The target was a SnoaL-like protein from Roseateles, possibly a single domain of it.

Target sequence: MMKPISQTDRHVEVVQRYLSRLEASDVEAITALFSPKAKIYSPFLGWMDPRPFFIKVREASGQSRIETLDILVSAHGGPRAIAYFIYHWQLKDGGDVHFNCVDVFDFDADGLIDCMTIMYDTHPVRAQVGSKYG

Starting nanobody, numbered sequentially along the chain: QVQLVESGGGSAQPGGSLRLSCAVSGSRSHIIALGWFRQAPGKQRELVARIFSIFGTTNYADSVKGRFTISRDNGWNTVYLQSNSLKPEDSAVYYCNVWILGAGESGADSYWGQGTQVTVSS

Modelled complex:
């Protein structure tokens, strides 16, 4: 007995494609998942358009690898998913950086990402971050 | 033109603290990372701490983890290094460093301050 493909299943597939394309640092392929009016919220950069944001990621990351920990969906079936993953950067200067990422994706009616919010935890003695919702 | 000016260096006793500051002027919207490196006499320059603008991720040398904390202000005008529990082996010239995304989607360029001396008595 076949289940119909849910909107939630389609959102999970988009997040899986996002992580794969992010690992490849393929700015054009990543951006193609976003609606033309989409915005990205970064706590340190504020609101950004997707293409400039992913250019910065490509230039910062060097070679990268994605370790997916989980993909989460709305308990009530809303148009939202969350990627929880470890992002590994092998920097051009020889250093290695890895960090846990939590990205919240909001989707439009066509299944494109229309907002991505970056959320992460920092150490108790963290740098002060500014409000972007002001 | 990006300019970097360090301050807050000086002398400390073992177990003491210093707070280094780096004032950044010029283009800030294209910053990829801000950080601190250090160089002791006869040694190569080494990473101390770095903060990335994209995810706010920090990167610390093992020798300073738990003792040093990097931070920055909301506008990326200043990066700080809170250096606690200082040891004689922390004595070095400390350099502020910034990675800036080049125009036209070209690669990132690295810029350095003049350095500030940190000396921890033995």
């Amino acid at each position: 007995m076949m289940k119909p493909i849910s909107q939630t299943d389609r959102h999970v597939e988009v997040v899986q494609r996002y992580l794969s394309r992010l690992e490849a640092s393929d700015v054009e392929a990543i951006t193609a998942l976003f609606s033309p009016k989409a915005k990205i919220y970064s706590p340190f950069l504020g609101w950004m358009d997707p293409r400039p944001f992913f250019i910065k990621v490509r230039e910062a990351s060097g070679q990268s690898r994605i370790e997916t920990l989980d993909i989460l969906v709305s308990a009530h079936g809303g148009p939202r998913a969350i990627a929880y993953f470890i992002y590994h950067w092998q920097l051009k200067d020889g250093g290695d950086v890895h960090f846990n990422c939590v990205d919240v994706f909001d989707f439009d009616a066509d299944g494109l990402i229309d907002c991505m919010t970056i959320m992460y935890d920092t150490h108790p003695v963290r740098a002060q971050v500014g409000s972007k919702y002001g | 033109q990006v300019q970097l000016v360090e301050s807050g260096g000086g002398s400390a006793q073992p177990g003491g603290s210093l707070r280094l500051s780096c004032a950044v002027s010029g283009s800030r919207s294209h910053i990829i990372a801000l950080g601190w490196f250090r160089q002791a006499p006869g040694k190569q320059r080494e990473l101390v701490a770095r903060i990335f603008s994209i995810f706010g991720t920090t990167n610390y040398a093992d020798s300073v983890k738990g003792r040093f904390t990097i931070s920055r202000d909301n506008g990326w005008n200043t990066v700080y290094l809170q250096s606690n529990s200082l040891k004689p082996e922390d004595s070095a010239v400390y350099y502020c460093n910034v990675w800036i995304l080049g125009a036209g989607e070209s690669g990132a360029d690295s810029y350095w301050g003049q350095g500030t001396q940190v000396t921890v008595s033995s």

All structures and binding outcomes here were predicted by computation, not measured.

The first mutant was H30→N/F55→W/E105→G/G107→N. Binder F55, in CDR2, sat in a pocket of target F53, V57, Y87, W89, F99, C101 and I118, and E105 formed a salt bridge with target R51. H30 and G107 only grazed the target. The substitutions left the predicted hold on the target tighter than at the start, and this mutant became the running best. W55 occupied the same pocket and hydrogen-bonded to target D103, while the salt bridge and a backbone bond to target Y120 disappeared. The indole NH, which phenylalanine lacks, plausibly helped, although its effect was not isolated.

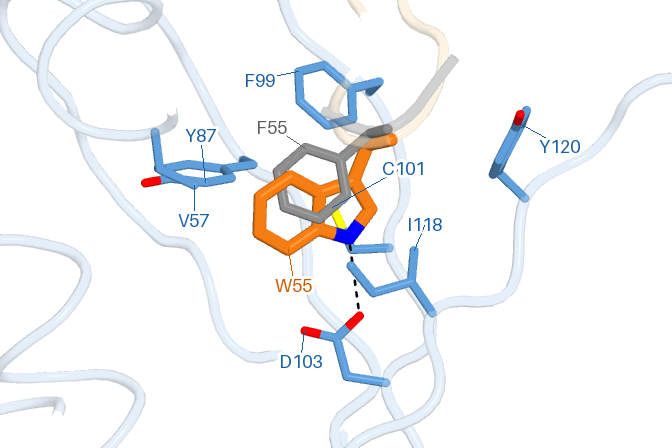
F55→W among target V57, Y87, F99, C101, D103 and I118, with the old side chain gray, the new one orange and target residues blue. Here and below, any dashes link polar atoms that lie close in one sampled model; the text counts only contacts that most of the models share.

In I31→T/F52→Y/S53→G/T57→R, the original residues lay against target F44 (I31), A60, W89 and L91 (F52), S42, F44 and L45 (S53), and W89, V97 and F99 (T57). With these substitutions introduced, predicted affinity fell sharply. The mutant could not be placed reliably, but a hydroxyl at 52 and a charge at 57 may have suited their nonpolar surroundings poorly.

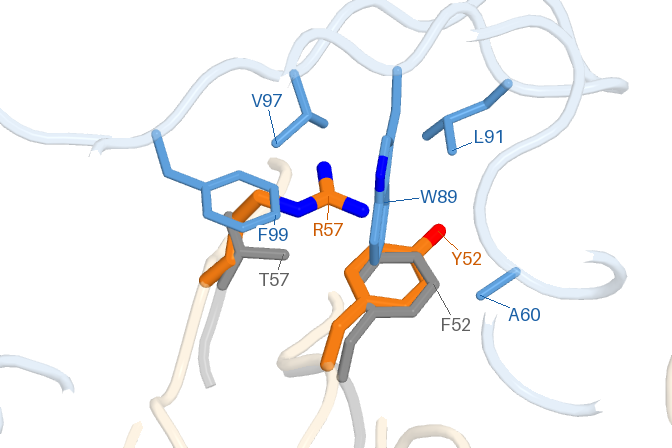
F52→Y and T57→R overlaid on the earlier pose, with target A60, W89, L91, V97 and F99.

S53→T/N107→G changed the CDR2 serine beside target S42, F44 and L45 and reverted a CDR3 residue that had no stable contact. In silico, the pair raised affinity, and it was carried forward. T53 rested on target L45, and the binder's G105 backbone gained a hydrogen bond to target R58. Threonine's methyl group or a more flexible CDR3 could have been responsible.

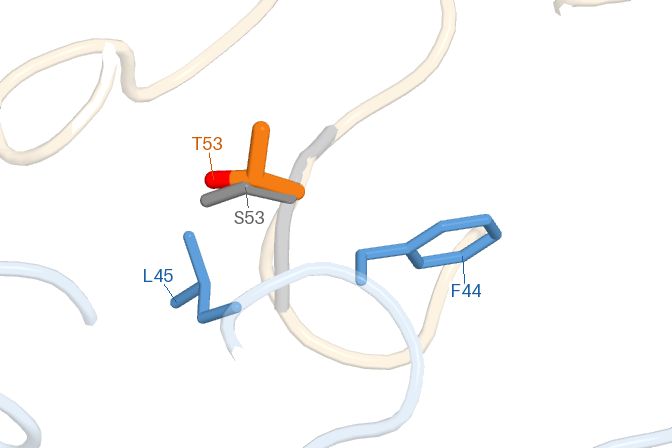
S53→T beside target F44 and L45.

I54→M replaced a CDR2 residue contacting target F53, K56, V57 and W89. Following this single substitution, predicted binding was enhanced, and M54 joined the running best. It kept the contacts with target F53, K56 and V57, the backbones of binder residues 53 and 54 bonded to target S42, and W55 now reached target W89. The unbranched, flexible methionine probably let the loop settle more comfortably.

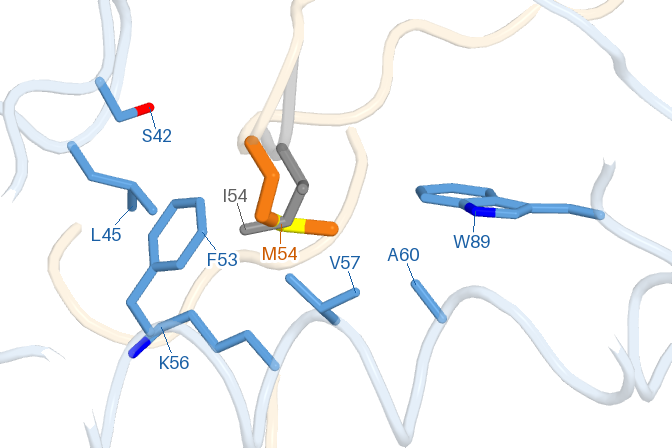
I54→M with target S42, F53, K56, V57 and W89.

F52→V/T58→V/N59→A/L101→I altered the phenylalanine on target A60, W89 and L91, two residues near target V97, and the CDR3 leucine on target I55 and E59. Modelled binding under these substitutions was severely impaired. V52 touched target W89 and F99 but not A60 or L91, I101 traded target I55 for K56, and A59 stayed on V97. Valine may have been too small to span the patch that the ring had covered.

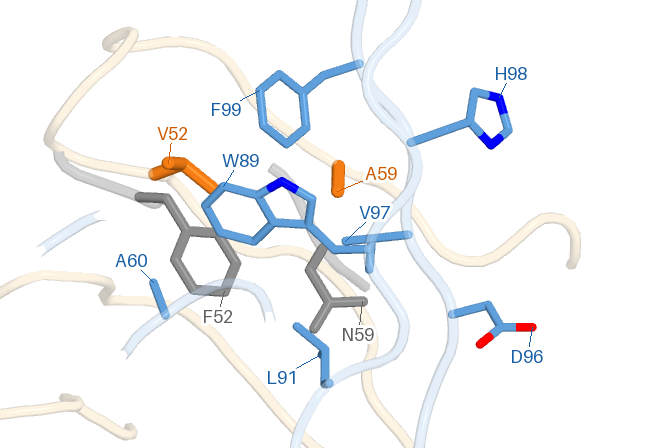
F52→V and N59→A near target A60, W89, L91, V97 and F99.

I31→L/L101→G changed the CDR1 contact with target F44 and the CDR3 contact with target I55 and E59. It left the predicted hold looser than that of the running best. Both new residues made only glancing contact, and binder S29 lost its backbone bond to target K56. Reduced nonpolar packing at either position could account for the decline.

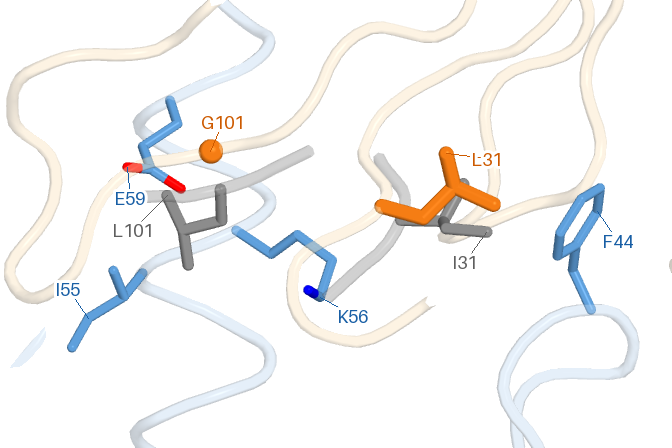
I31→L and L101→G with target F44, I55, K56 and E59.

In R28→W/S29→I/T57→I/N59→K, binder R28 had lain on target F44, S29 had bonded to K56, and T57 and N59 had touched F99 and V97, respectively. With the substitutions in place, computed affinity fell. W28 retained target F44, I29 added M48, I57 added V97, and K59 hydrogen-bonded to the D96 backbone. Binder I31 and F52 lost target F44 and A60, respectively, but the contacts did not clearly explain the result.

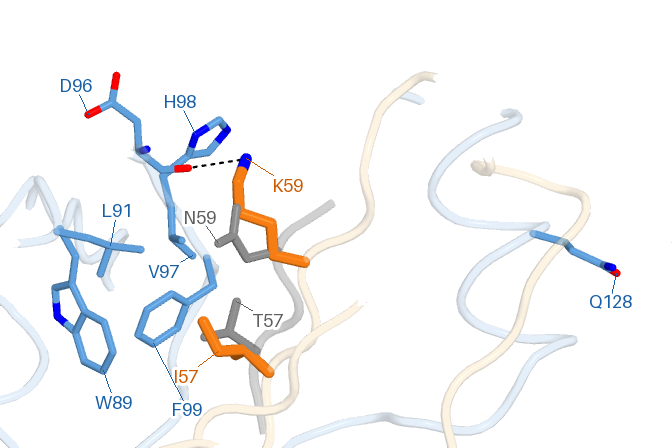
T57→I and N59→K near target D96, V97 and F99.

R28→A/T53→I/W55→M/N59→L replaced the pocket tryptophan along with residues touching target F44 (R28), S42, F44 and L45 (T53), and V97 (N59). In silico, the set lowered affinity greatly. The pose shifted, M55 reached only target F99 and C101, and several contacts with target F44 vanished. Methionine probably underfilled the pocket, and it could not supply the bond to target D103.

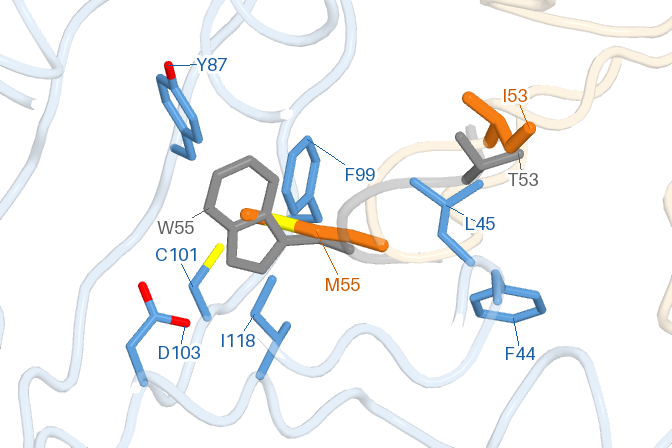
W55→M and T53→I with target F44, L45, Y87, F99, C101 and D103.

M54→R/W55→N exchanged the methionine on target F53, K56 and V57 and the adjacent pocket residue. Following these changes, predicted binding was strongly reduced, and no reliable complex emerged. Arginine would have put positive charge near target K56, and asparagine would have left much of the hydrophobic pocket empty.

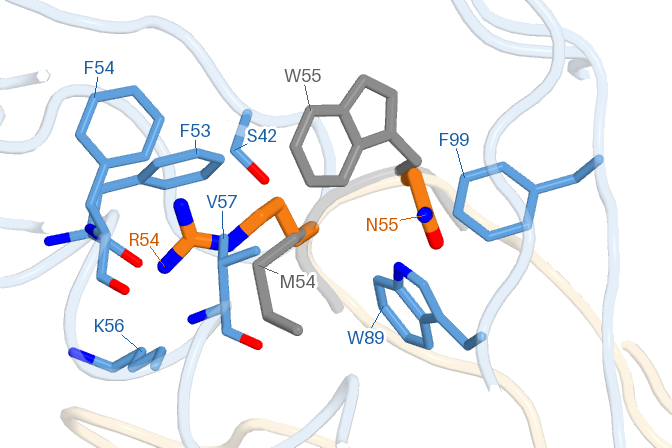
W55→N and M54→R overlaid on the earlier pose, with target F53, K56, V57, W89 and F99.

T53→S/M54→S/W55→N/T57→G covered the CDR2 stretch that bonded to target S42, filled the pocket and touched target F99. Modelled binding was heavily impaired, with no dependable placement. Every side chain had shrunk, which presumably removed much of the loop's buried surface.

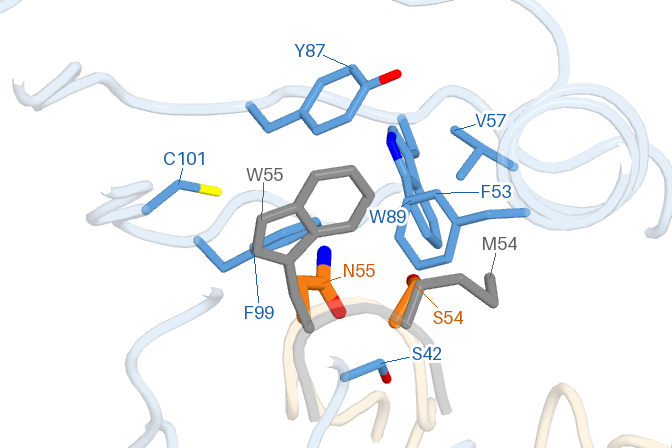
W55→N and M54→S overlaid on the earlier pose, with target S42, F53, V57, Y87, W89 and F99.

W55→H/G107→F changed the pocket residue and a CDR3 glycine that skimmed target E59. It left the predicted hold far looser, and the binding position was uncertain. Histidine is aromatic but smaller and more polar than phenylalanine or tryptophan, so it may have matched the pocket poorly. A penalty from F107 could not be excluded.

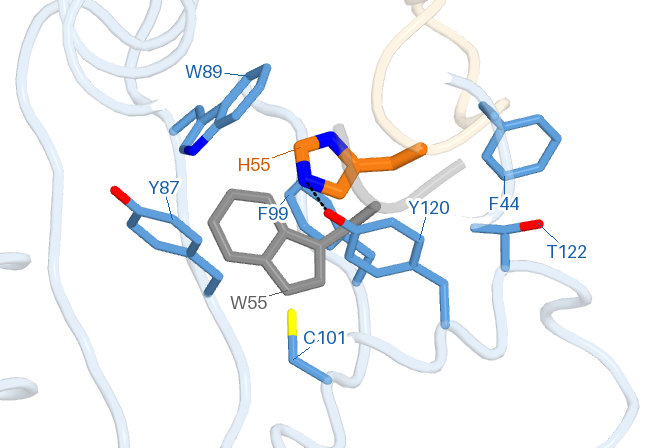
W55→H with target Y87, W89, F99, C101 and Y120.

R50→W/F52→P/T53→H/L101→Y involved the binder's salt bridge to target D93 and its contacts around target W89 (F52), L45 (T53) and I55 (L101). With this set introduced, predicted affinity dropped steeply, and no trustworthy pose was found. Loss of the charge pair and distortion of CDR2 by proline were both plausible causes.

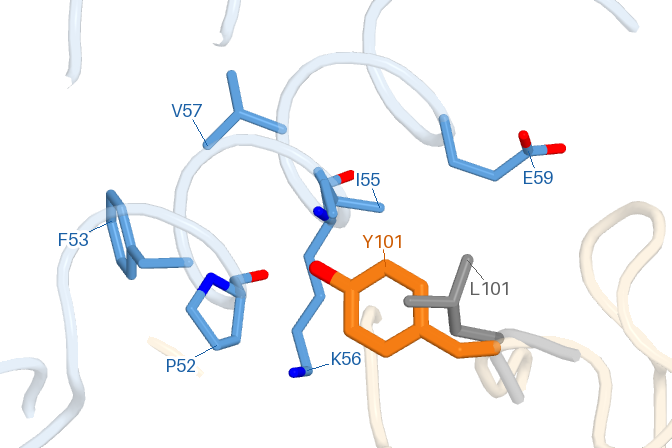
L101→Y overlaid on the earlier pose, with target I55, K56, V57 and E59.

In R28→I/M54→S/T57→D/G105→L, the old residues touched target F44 (R28), F53, K56 and V57 (M54), F99 (T57) and, faintly, I55 and R58 (G105). In silico, the substitutions lowered affinity markedly and gave no credible complex. W55 was evidently insufficient alone, perhaps because serine gave up nonpolar packing and aspartate brought a charge against target F99.

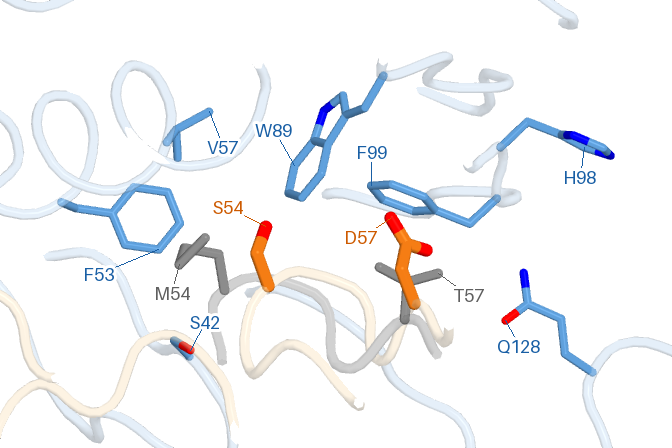
M54→S and T57→D overlaid on the earlier pose, with target F53, V57, W89 and F99.

I31→W/G107→H changed the CDR1 isoleucine on target F44 and the glycine near target E59. Following these substitutions, predicted binding was enhanced, and the mutant became the running best. W31 stayed on target F44, binder T53 gained a backbone bond to target Y120, and binder W99 reached target E59. H107 made no lasting contact, so broader aromatic packing by W31 was an attractive explanation, though it was not tested alone.

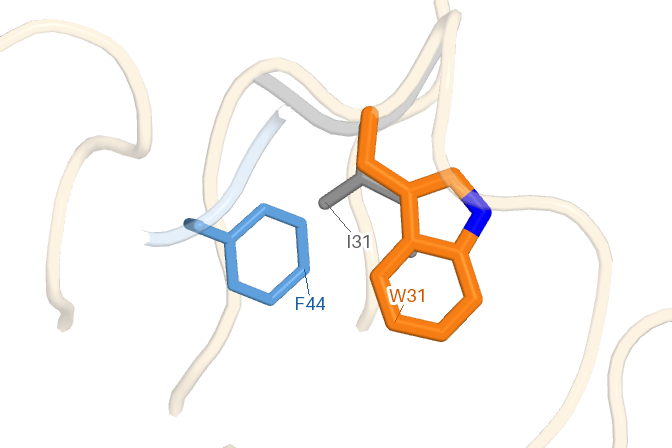
I31→W against target F44.

G56→Y/T57→W/N59→Q/G105→I enlarged binder residues lying near target Y120, F99, V97 and I55, respectively. Modelled binding under these substitutions was greatly impaired. Y56 contacted target P43 and Y120, and W57 covered V97 and F99, but binder F52 lost target A60, and binder T53 and W76 lost target Y120. The added bulk may have crowded CDR2, or the loop may have needed glycine's flexibility at 56.

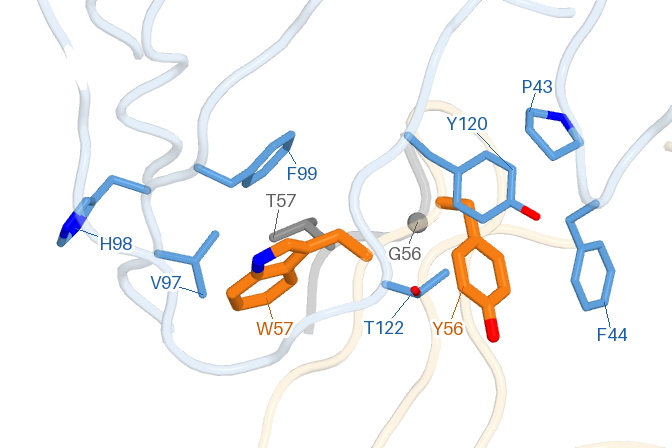
T57→W and G56→Y with target P43, V97, F99 and Y120.

The best design overall was the I31→W/G107→H mutant, which carried H30→N/I31→W/S53→T/I54→M/F55→W/E105→G/G107→H relative to the start. Its interface was modelled confidently, and its predicted binding was far stronger than that of the starting nanobody.

Final sequence: QVQLVESGGGSAQPGGSLRLSCAVSGSRSNWIALGWFRQAPGKQRELVARIFTMWGTTNYADSVKGRFTISRDNGWNTVYLQSNSLKPEDSAVYYCNVWILGAGGSHADSYWGQGTQVTVSS

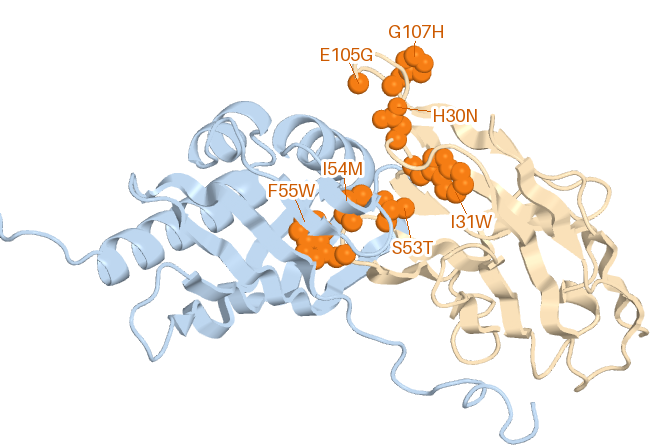
The final complex, with the target pale blue, the binder pale orange and side chains that differ from the start as orange spheres.

Overall, the predictions favored an interface centered on CDR2. Binder position 55 called for a large aromatic side chain, with tryptophan filling the hydrophobic pocket and hydrogen-bonding to target D103. Around it, the models favored methionine at 54 against target F53, K56 and V57, phenylalanine at 52 on target A60, W89 and L91, and threonine at 53 with its backbone bonded to target S42 and Y120. The best design also placed W31 on target F44, L101 on target I55 and E59, and R50 opposite target D93.

The predictions argued against smaller or more polar residues at binder positions 52, 54 and 55, charge at 57, bulky rings at 56 and 57, and removal of the side chain at 101. Each of these was tried only alongside other substitutions, so the individual penalties remained inferences.